The target is a polyketide cyclase/dehydrase from Pseudomonadota.

Target sequence: MTEVSTSIEISASADKVWAIIGGFDNLPQWLNLIRTSTLEDGGRVRRLEAVGGALIVERLLSFDEAERRFSYSHLEAPDPVTDYVSEMRVSPLDEGRCTVVWACRFTPVSVSEAEAIAHFDGIYSVGLHALKALVEG

Starting antibody Fv, numbered sequentially along its heavy (H:) and light (L:) chains: VH: QVQLVQSGAEVKKPGASVKVSCKASGYNFTKYLYHWVRQAPGQGLEWMGRIIPVSGDTKYAPRLQDRVTMTRDTSTSTVYMELSSLRSEDTAVYYCARTDLKNIFLPFYWGQGTTVTVSS VL: DVVMTQSPLSLPVTLGQPASISCKSSQSHKFWLMDFGINWFQQRPGQSPRRLIYEVSKRDSGVPDRFSGSGSGTDFTLKISRVEAEDVGVYYCMQLFYNSSTFGQGTRLEIK

In silico complex, binder last:
């Protein structure tokens, strides 16, 4: 089982950041690699169109408003991995700062572990840096 | 209007260091990612690395990582590339280029280039 | 690291004729993010590079429609349907990633 974890500190309250990322359908508003997101199944599934036309369908596994975290899995994805589970969480450092963690685990299929790590670390790092710039800017 | 203005040409001896600056005019300096790319005379483009000003995060090309350092100064909207232990093969035009953090695959603007000559 | 290999390295073309430049990646593109990161640049003599194509096949603003990009997996192509005098220069493919990026060697296009 391969694991990826990416984090960033943001000079804003945990609540301010959660207001942006805590909506399961809100990826396109802060991560432009995802062009559209549509909710299905009563909000438990998101259908994503990424740049380049990739289609990704993800199921919400857990959602905790009080702890500002959620997790999800792939229903359909072009990524050559199985057993994919990801989590986002926002943790306060103090009233004006927080840490955002975006992490996953998976099993690579017909690709090296290094290639798969680079793929998800790339997405997560791009997204978290764009989020920081959006919120702090 | 966004412009990237680089520092002037430099002549250096082997073993010295050079620091090239790239000043972004306009607002939203921290919403972008900056690449450094060099081109030796008569040769192709070589990616050296990138810096993300909002965090200062850097990544360097593996063959240069022991000698290159990229920094930024948010108060002056400037990114810097410093290359140490210069050799004659480091003679090149050094470019900065900017992409949007939301789509890092799209370098939209290039600086004018800075010629660095390393000669004994 | 990924290596991008261009062919041909030198491309003399008669005005008005088509031109085609190949770019091959040393690694198979198994992740959608890698397909997305293919760019083509033009560098005219004495100038900074200019982007022509991003996301494999999308033309940048102001790029004439005689330029087109295509490809998938390891094989990517830039085509010029009818070469004009202003097209003289060196063309680079680039695979752009967050943690690393790689240029091809360049293809010098000249008018015969």
């Amino acid at each position: 089982m391969t694991e990826v974890s990416t984090s960033i500190e943001i000079s804003a309250s945990a609540d301010k950041v959660w207001a942006i990322i805590g909506g399961f359908d809100n990826l396109p508003q802060w991560l432009n690699l995802i062009r559209t997101s549509t909710l299905e199944d009563g909000g438990r599934v998101r259908r994503l169109e990424a740049v380049g036309g990739a289609l990704i369908v993800e199921r919400l596994l857990s959602f905790d408003e009080a702890e500002r975290r959620f997790s999800y899995s792939h229903l359909e994805a072009p990524d050559p991995v199985t057993d994919y589970v990801s989590e986002m969480r926002v943790s306060p450092l103090d009233e004006g700062r927080c840490t955002v963690v975006w992490a996953c685990r998976f099993t690579p299929v017909s690709v090296s572990e290094a290639e798969a790590i680079a793929h998800f670390d790339g997405i997560y790092s791009v997204g978290l840096h764009a989020l920081k710039a959006l919120v702090e800017g | 209007q966004v412009q990237l203005v680089q520092s002037g040409a430099e002549v250096k001896k082997p073993g010295a260091s050079v620091k090239v600056s790239c000043k972004a005019s306009g607002y939203n300096f921290t919403k972008y990612l900056y690449h450094w790319v060099r081109q030796a005379p008569g040769q192709g483009l070589e990616w050296m690395g990138r810096i993300i000003p909002v965090s200062g995060d850097t990544k360097y090309a593996p063959r240069l990582q022991d000698r290159v350092t990229m920094t930024r100064d948010t108060s002056t909207s400037t990114v810097y590339m410093e290359l140490s232990s210069l050799r004659s093969e480091d003679t090149a035009v050094y470019y900065c280029a900017r992409t949007d953090l939301k789509n890092i695959f799209l370098p939209f603007y290039w600086g004018q280039g800075t010629t660095v000559t390393v000669s004994s | 690291d990924v290596v991008m290999t261009q062919s041909p390295l030198s491309l003399p073309v008669t005005l008005g004729q088509p031109a085609s430049i190949s770019c091959k990646s040393s690694q198979s593109h198994k992740f959608w993010l890698m397909d997305f990161g293919i760019n083509w640049f033009q560098q005219r003599p004495g100038q900074s590079p200019r982007r022509l194509i991003y996301e494999v096949s999308k033309r940048d603003s102001g790029v004439p429609d005689r330029f087109s990009g295509s490809g998938s997996g390891t094989d990517f192509t830039l085509k010029i349907s009818r070469v004009e005098a202003e097209d003289v220069g060196v063309y680079y493919c680039m695979q752009l990633f967050y943690n690393s990026s790689t240029f091809g060697q360049g293809t010098r296009l000249e008018i015969k």

Every structure and every effect on binding described here is predicted by computation rather than measured.

The first design, L:Y98→R, is predicted to bind more weakly than the start. In CDR-L3, the tyrosine lies against G122, S125 and V126 of a target helix and hydrogen-bonds to H129 (residues without a chain prefix are the target's). Arginine keeps G122 but otherwise turns to A118, bonding to its backbone, while L:F31 loses D79 and L:W32 loses I123. The new bond apparently cannot repay the lost packing, and the start remains the best design so far.

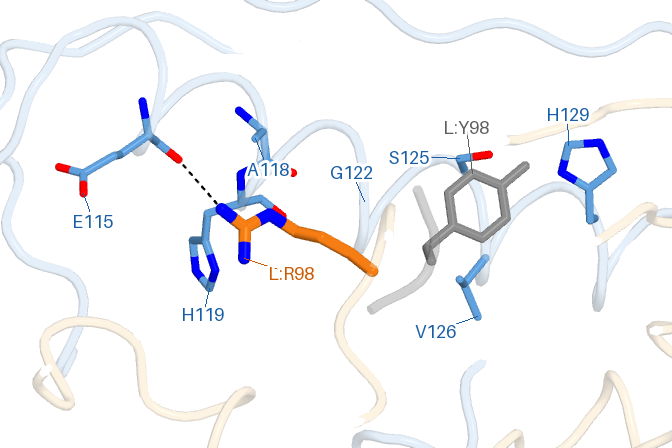
L:Y98→R near A118, G122, V126 and H129, with the old side chain gray, the new one orange and target residues blue. Only one of the repeated predictions is pictured each time, with dashes for its possible hydrogen bonds; some don't hold up in repeat predictions, and the text doesn't count them.

H:S55→G is predicted to impair binding. This CDR-H2 serine hydrogen-bonds to H129 and rests against K132, further along the same helix. Glycine has no side chain and only grazes them. The missing hydroxyl is a likely cause, perhaps along with a more flexible loop, and serine stays.

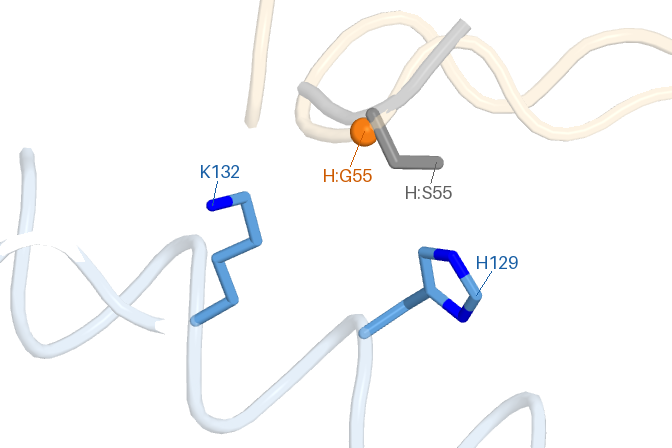
H:S55→G beside target H129 and K132.

H:K102→S gives a better predicted binder. The CDR-H3 lysine simply leans on N32 in a target loop, whereas serine keeps that contact and adds a hydrogen bond to it. A short side chain may let the two loops meet more closely. This becomes the best design so far.

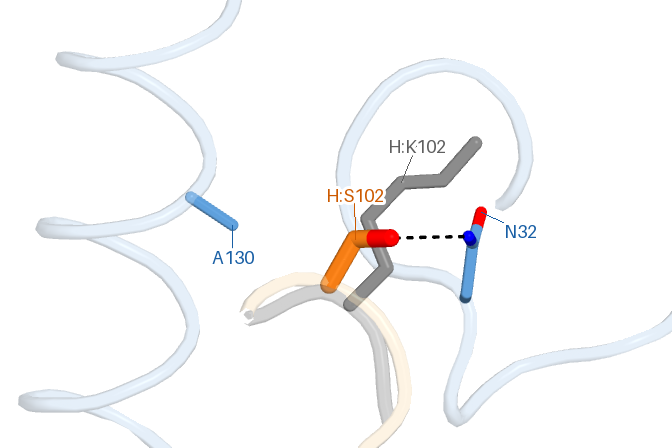
H:K102→S with target N32 and A130.

H:S102→M + H:F105→Y + L:F97→W + L:Y98→F leaves predicted binding about the same. Methionine gives up the bond to N32 but reaches W30 and A130, and H:Y105 holds L33 while losing V51. In CDR-L3, L:W97 meets G122 instead of A118, and L:F98 keeps V126 while exchanging L33 and G122 for S125 and H129. Gains and losses may cancel, though the individual effects cannot be separated. None of these changes is kept.

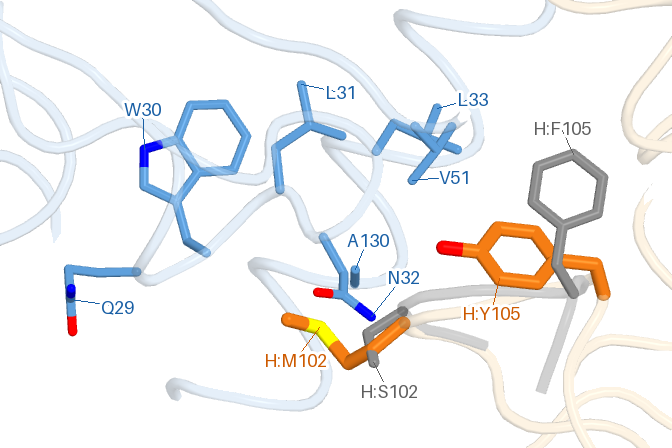
H:S102→M + H:F105→Y among target W30, N32, L33, V51 and A130.

With H:I52→Q, the antibody is predicted to bind far more weakly. Both side chains touch H129, but the neighbours suffer: H:V54 loses A133, and H:L101 loses H129 and A130. The branched, nonpolar isoleucine probably supports a hydrophobic patch against this helix in a way that flexible, polar glutamine cannot. Isoleucine is retained.

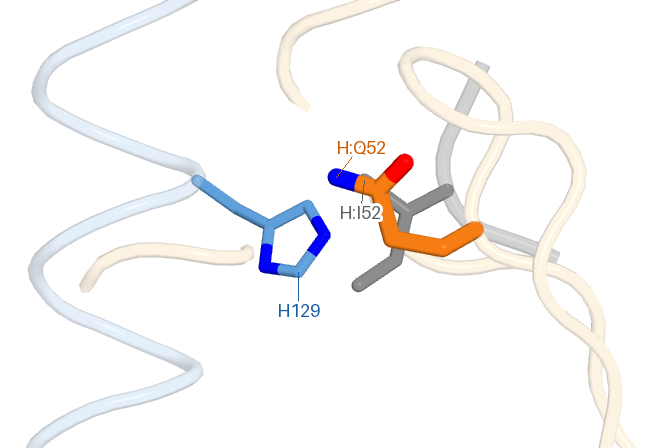
H:I52→Q next to target H129.

L:K30→V makes no clear difference to predicted binding. The CDR-L1 lysine touches V111, while valine touches P80, on another target loop. Elsewhere, L:E55 gains a salt bridge to R35 and L:F31 loses V81. Swapping one nonpolar partner for another looks like an even trade, and the change is set aside.

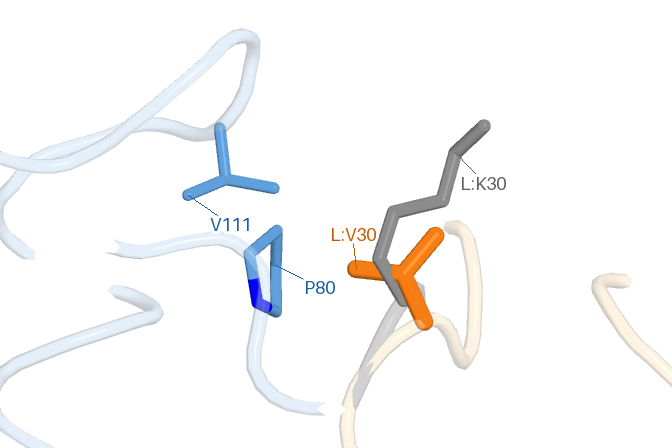
L:K30→V with target P80 and V111.

L:S28→L is neither a better nor a poorer predicted binder. Serine and leucine both only skim E115, and L:F31 again loses V81. A larger hydrophobic side chain seems to find little to bury at this edge of the interface, so the best design so far stands.

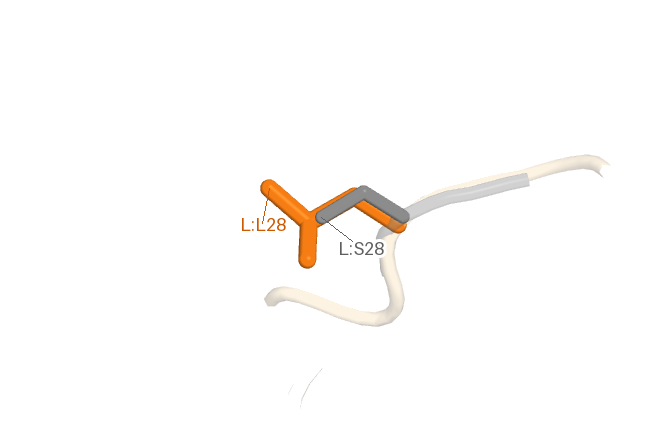
L:S28→L, with no target residue near enough to be drawn.

H:L101→D is predicted to impair binding severely. Leucine in CDR-H3 covers H129 and A130, whereas aspartate finds no lasting partner. The loop's other contacts shift too: H:S102 leaves N32 for a backbone hydrogen bond with R35, H:I104 picks up N32, and H:F105 trades V51 for V126. Burying a carboxylate is costly, which may explain both the lost helix contact and the rearrangement. The change is dropped.

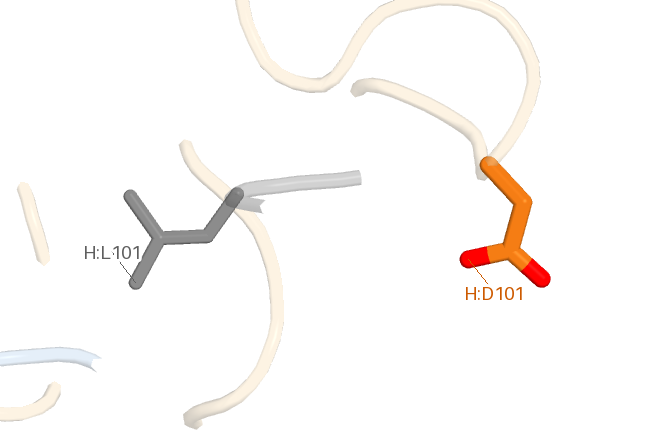
H:L101→D, with the old binder laid onto the new pose and no target residue close enough to draw.

H:S102→K + H:N103→D + L:K30→L + L:W32→Y yields a poorer predicted binder. Lysine loses the bond to N32 but touches W30 and bonds to the Q29 backbone. H:D103 and L:E55 form salt bridges with R35, and L:L30 adds P80. However, tyrosine keeps only A50, A54 and P78 of the tryptophan's partners, missing I56 and H119, while L:F31 loses E115 and L:L33 loses target L33. The smaller ring and the return of lysine are both plausible causes, and the whole set is discarded.

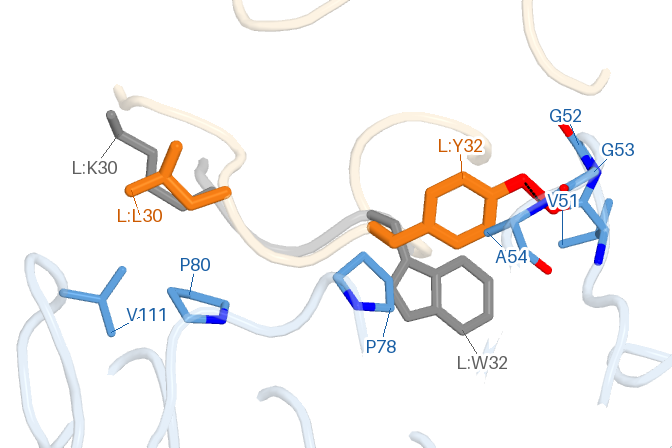
L:W32→Y + L:K30→L near target A54, P78, P80 and V111.

L:F36→A is predicted to improve binding. The CDR-L1 phenylalanine sits against G52, while alanine meets the adjacent V51. L:W32 now also reaches V51, and L:E55 in CDR-L2 forms its salt bridge with R35. The bulky ring may have been holding this target loop away from its other partners. Alanine is carried forward.

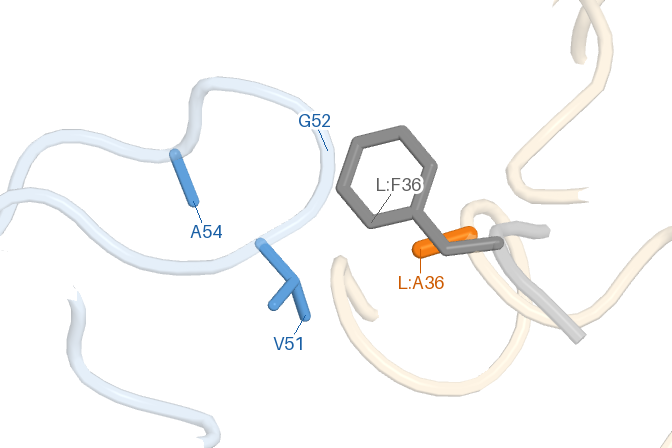
L:F36→A beside target V51, G52 and A54.

The design with L:Y98→P is predicted to bind more tightly. In the best design so far, the tyrosine contacts just G122 and V126, and proline covers the same spot. L:W32 gains I34 and L:F97 gains H119, although L:W32 loses its bond to D79 and L:M34 loses A118. Proline may stiffen CDR-L3 while fitting the flat surface that a glycine leaves on a helix. Like tyrosine and phenylalanine, and unlike arginine, it preserves the V126 contact. The change is kept.

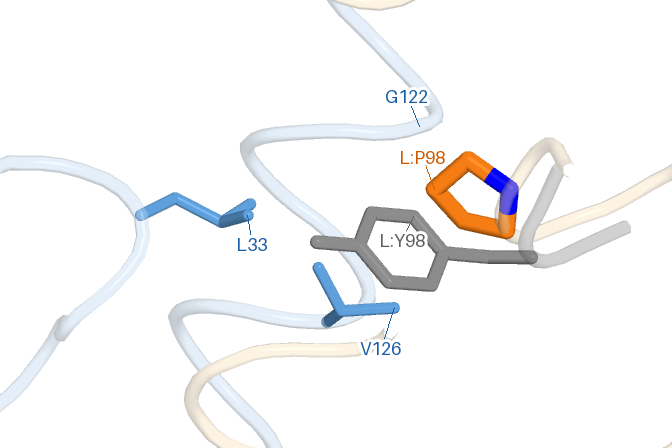
L:Y98→P with target L33, G122 and V126.

After L:Q27→Y, predicted binding is essentially unchanged. Either side chain rests on E115. Within CDR-L1, L:H29 gains P80 and L:L33 moves from target L33 to H119, while L:W32 loses I34 and V51. The loop seems to redistribute its contacts without net benefit, so glutamine stays.

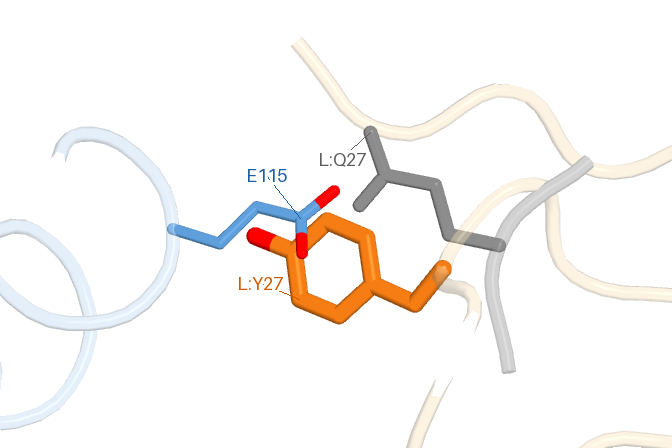
L:Q27→Y next to target E115.

H:P107→D + L:D35→A + L:F97→Y + L:N99→H makes a better predicted binder. L:Y97 stays on A118 and hydrogen-bonds to the backbone of H119. L:H99 preserves the asparagine's bond to D121 and adds contact with G122. Neither H:107 nor L:35 has a stable target contact before or after, so any effect there is presumably indirect. No single change can be credited, and all four enter the best design so far.

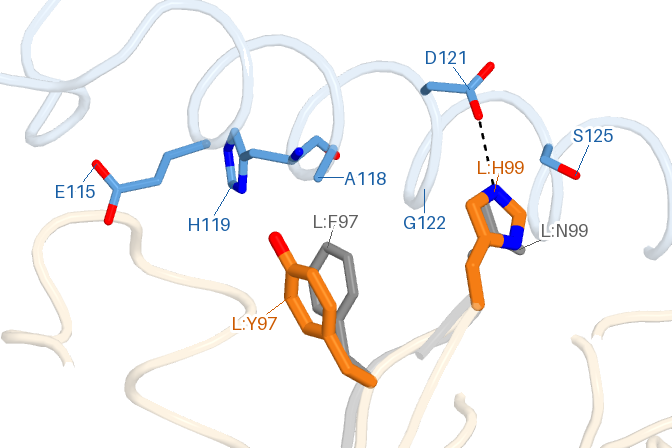
L:F97→Y + L:N99→H along target A118, H119, D121 and G122.

L:Y97→S is predicted to bind about as tightly as that design. Serine gives up both the A118 contact and the bond to the H119 backbone, with nothing in their place. This suggests that the tyrosine's new bond is not what drives the preceding gain: a hydrogen bond at an interface may merely replace one to water. Tyrosine nevertheless remains.

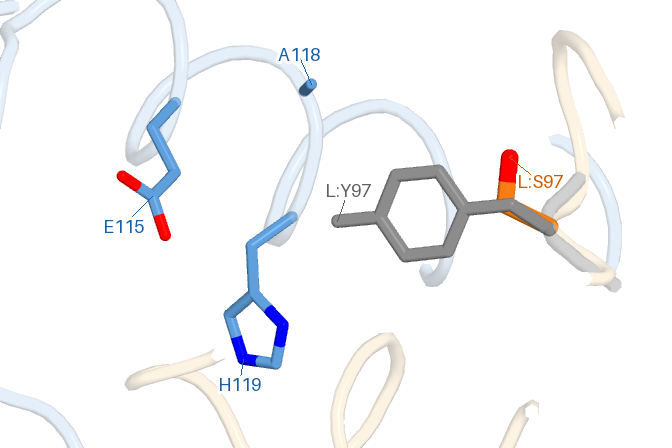
L:Y97→S near target E115, A118 and H119.

H:K31→I + H:I52→T + L:K58→L + L:H99→N is predicted to weaken binding. H:31 in CDR-H1 hardly reaches A133 in either form, and threonine still touches H129. Leucine removes a positive charge close to R35, which ought to ease repulsion. Asparagine keeps the D121 bond but loses G122, which L:L33 picks up, and the L:Y97 bond moves to the A118 backbone. Given the earlier glutamine result, a polar residue at H:52 is a reasonable suspect, though this design does not isolate it. All four changes are left behind.

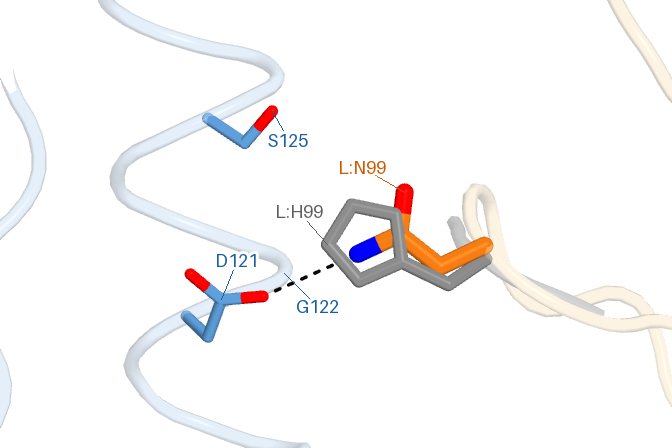
L:H99→N with target D121, G122 and S125.

H:S102→A has little effect on predicted binding. By now the serine side chain bonds to the backbone of W30 and N32, while its own backbone pairs with that of N32 and L33. Alanine loses the side-chain bonds but retains the backbone pairing and the fit against N32. The hydroxyl therefore seems dispensable here, with close approach of the main chain perhaps mattering more. Serine stays in place.

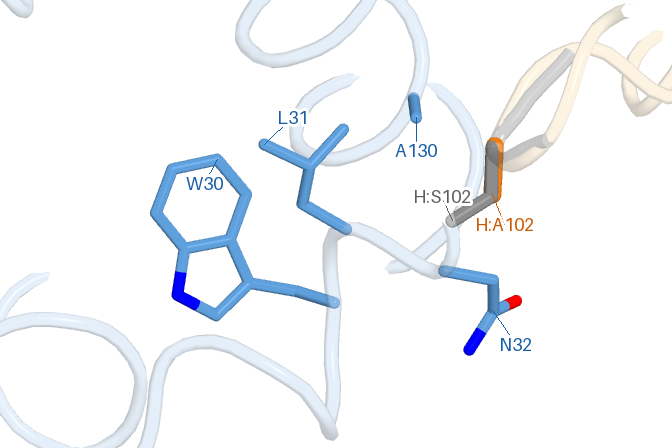
H:S102→A beside target W30, L31, N32 and A130.

H:I52→L + H:D57→Q + H:I104→P + L:Y97→E is a poorer predicted binder. Leucine still meets H129, but glutamine only brushes it where aspartate made firm contact. Proline keeps V126 and adds L33, glutamate loses A118 and H119, and L:W32 slips off I34. Since serine at L:97 sheds the same contacts harmlessly, their loss is an unlikely explanation. The new charge, altered packing around H129 or a proline constraining CDR-H3 could each contribute, and the set is not adopted.

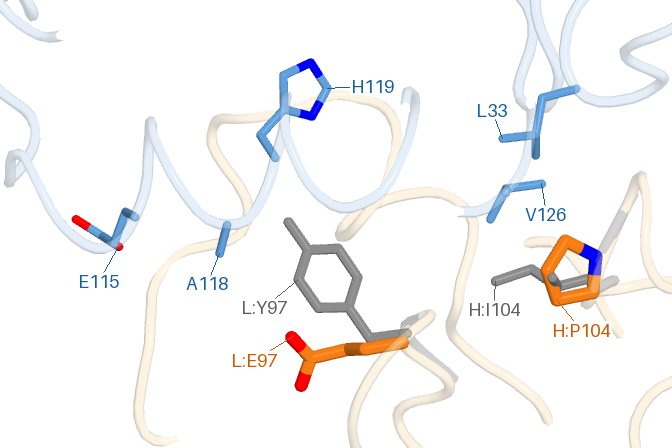
H:I104→P + L:Y97→E among target L33, A118, H119 and V126.

The best design overall carries H:K102→S + H:P107→D + L:D35→A + L:F36→A + L:F97→Y + L:Y98→P + L:N99→H. It is predicted to bind far more tightly than the start, and its interface is modelled with confidence.

Final sequence: VH: QVQLVQSGAEVKKPGASVKVSCKASGYNFTKYLYHWVRQAPGQGLEWMGRIIPVSGDTKYAPRLQDRVTMTRDTSTSTVYMELSSLRSEDTAVYYCARTDLSNIFLDFYWGQGTTVTVSS VL: DVVMTQSPLSLPVTLGQPASISCKSSQSHKFWLMAAGINWFQQRPGQSPRRLIYEVSKRDSGVPDRFSGSGSGTDFTLKISRVEAEDVGVYYCMQLYPHSSTFGQGTRLEIK

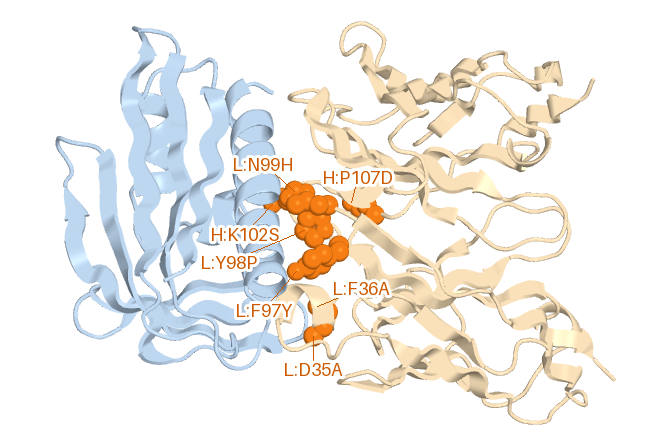
The whole final complex, with the target pale blue, the binder pale orange and side chains that differ from the start as orange spheres.

Against this target, the predictions favor mostly nonpolar cover along the helix from G122 to A133. H:I52 and H:L101 meet it around H129 and A130, supported by H:V54, H:I104 and a compact proline at L:98. Polar side chains suit the spots where they have a partner, as H:S55 does in H129 and L:H99 in D121.

In CDR-L1, the models place large aromatics at the heart of the contact. L:F31 lies among P80, V111 and H119, and L:W32 among A50, I56, P78 and I123, although neither is changed on its own. Beside the target's loops, small residues are favored: alanine at L:36 against V51, and serine or alanine at H:102 against N32. Nearby, the acidic L:E55 pairs with R35.

The predictions argue against glutamine at H:52, aspartate at H:101, arginine at L:98 and glycine at H:55, and they show no benefit from more hydrophobic residues at L:27, L:28 or L:30. Above all, they favor keeping the hydrophobic patch around H129 intact while trimming side chains that appear to hold the two surfaces apart.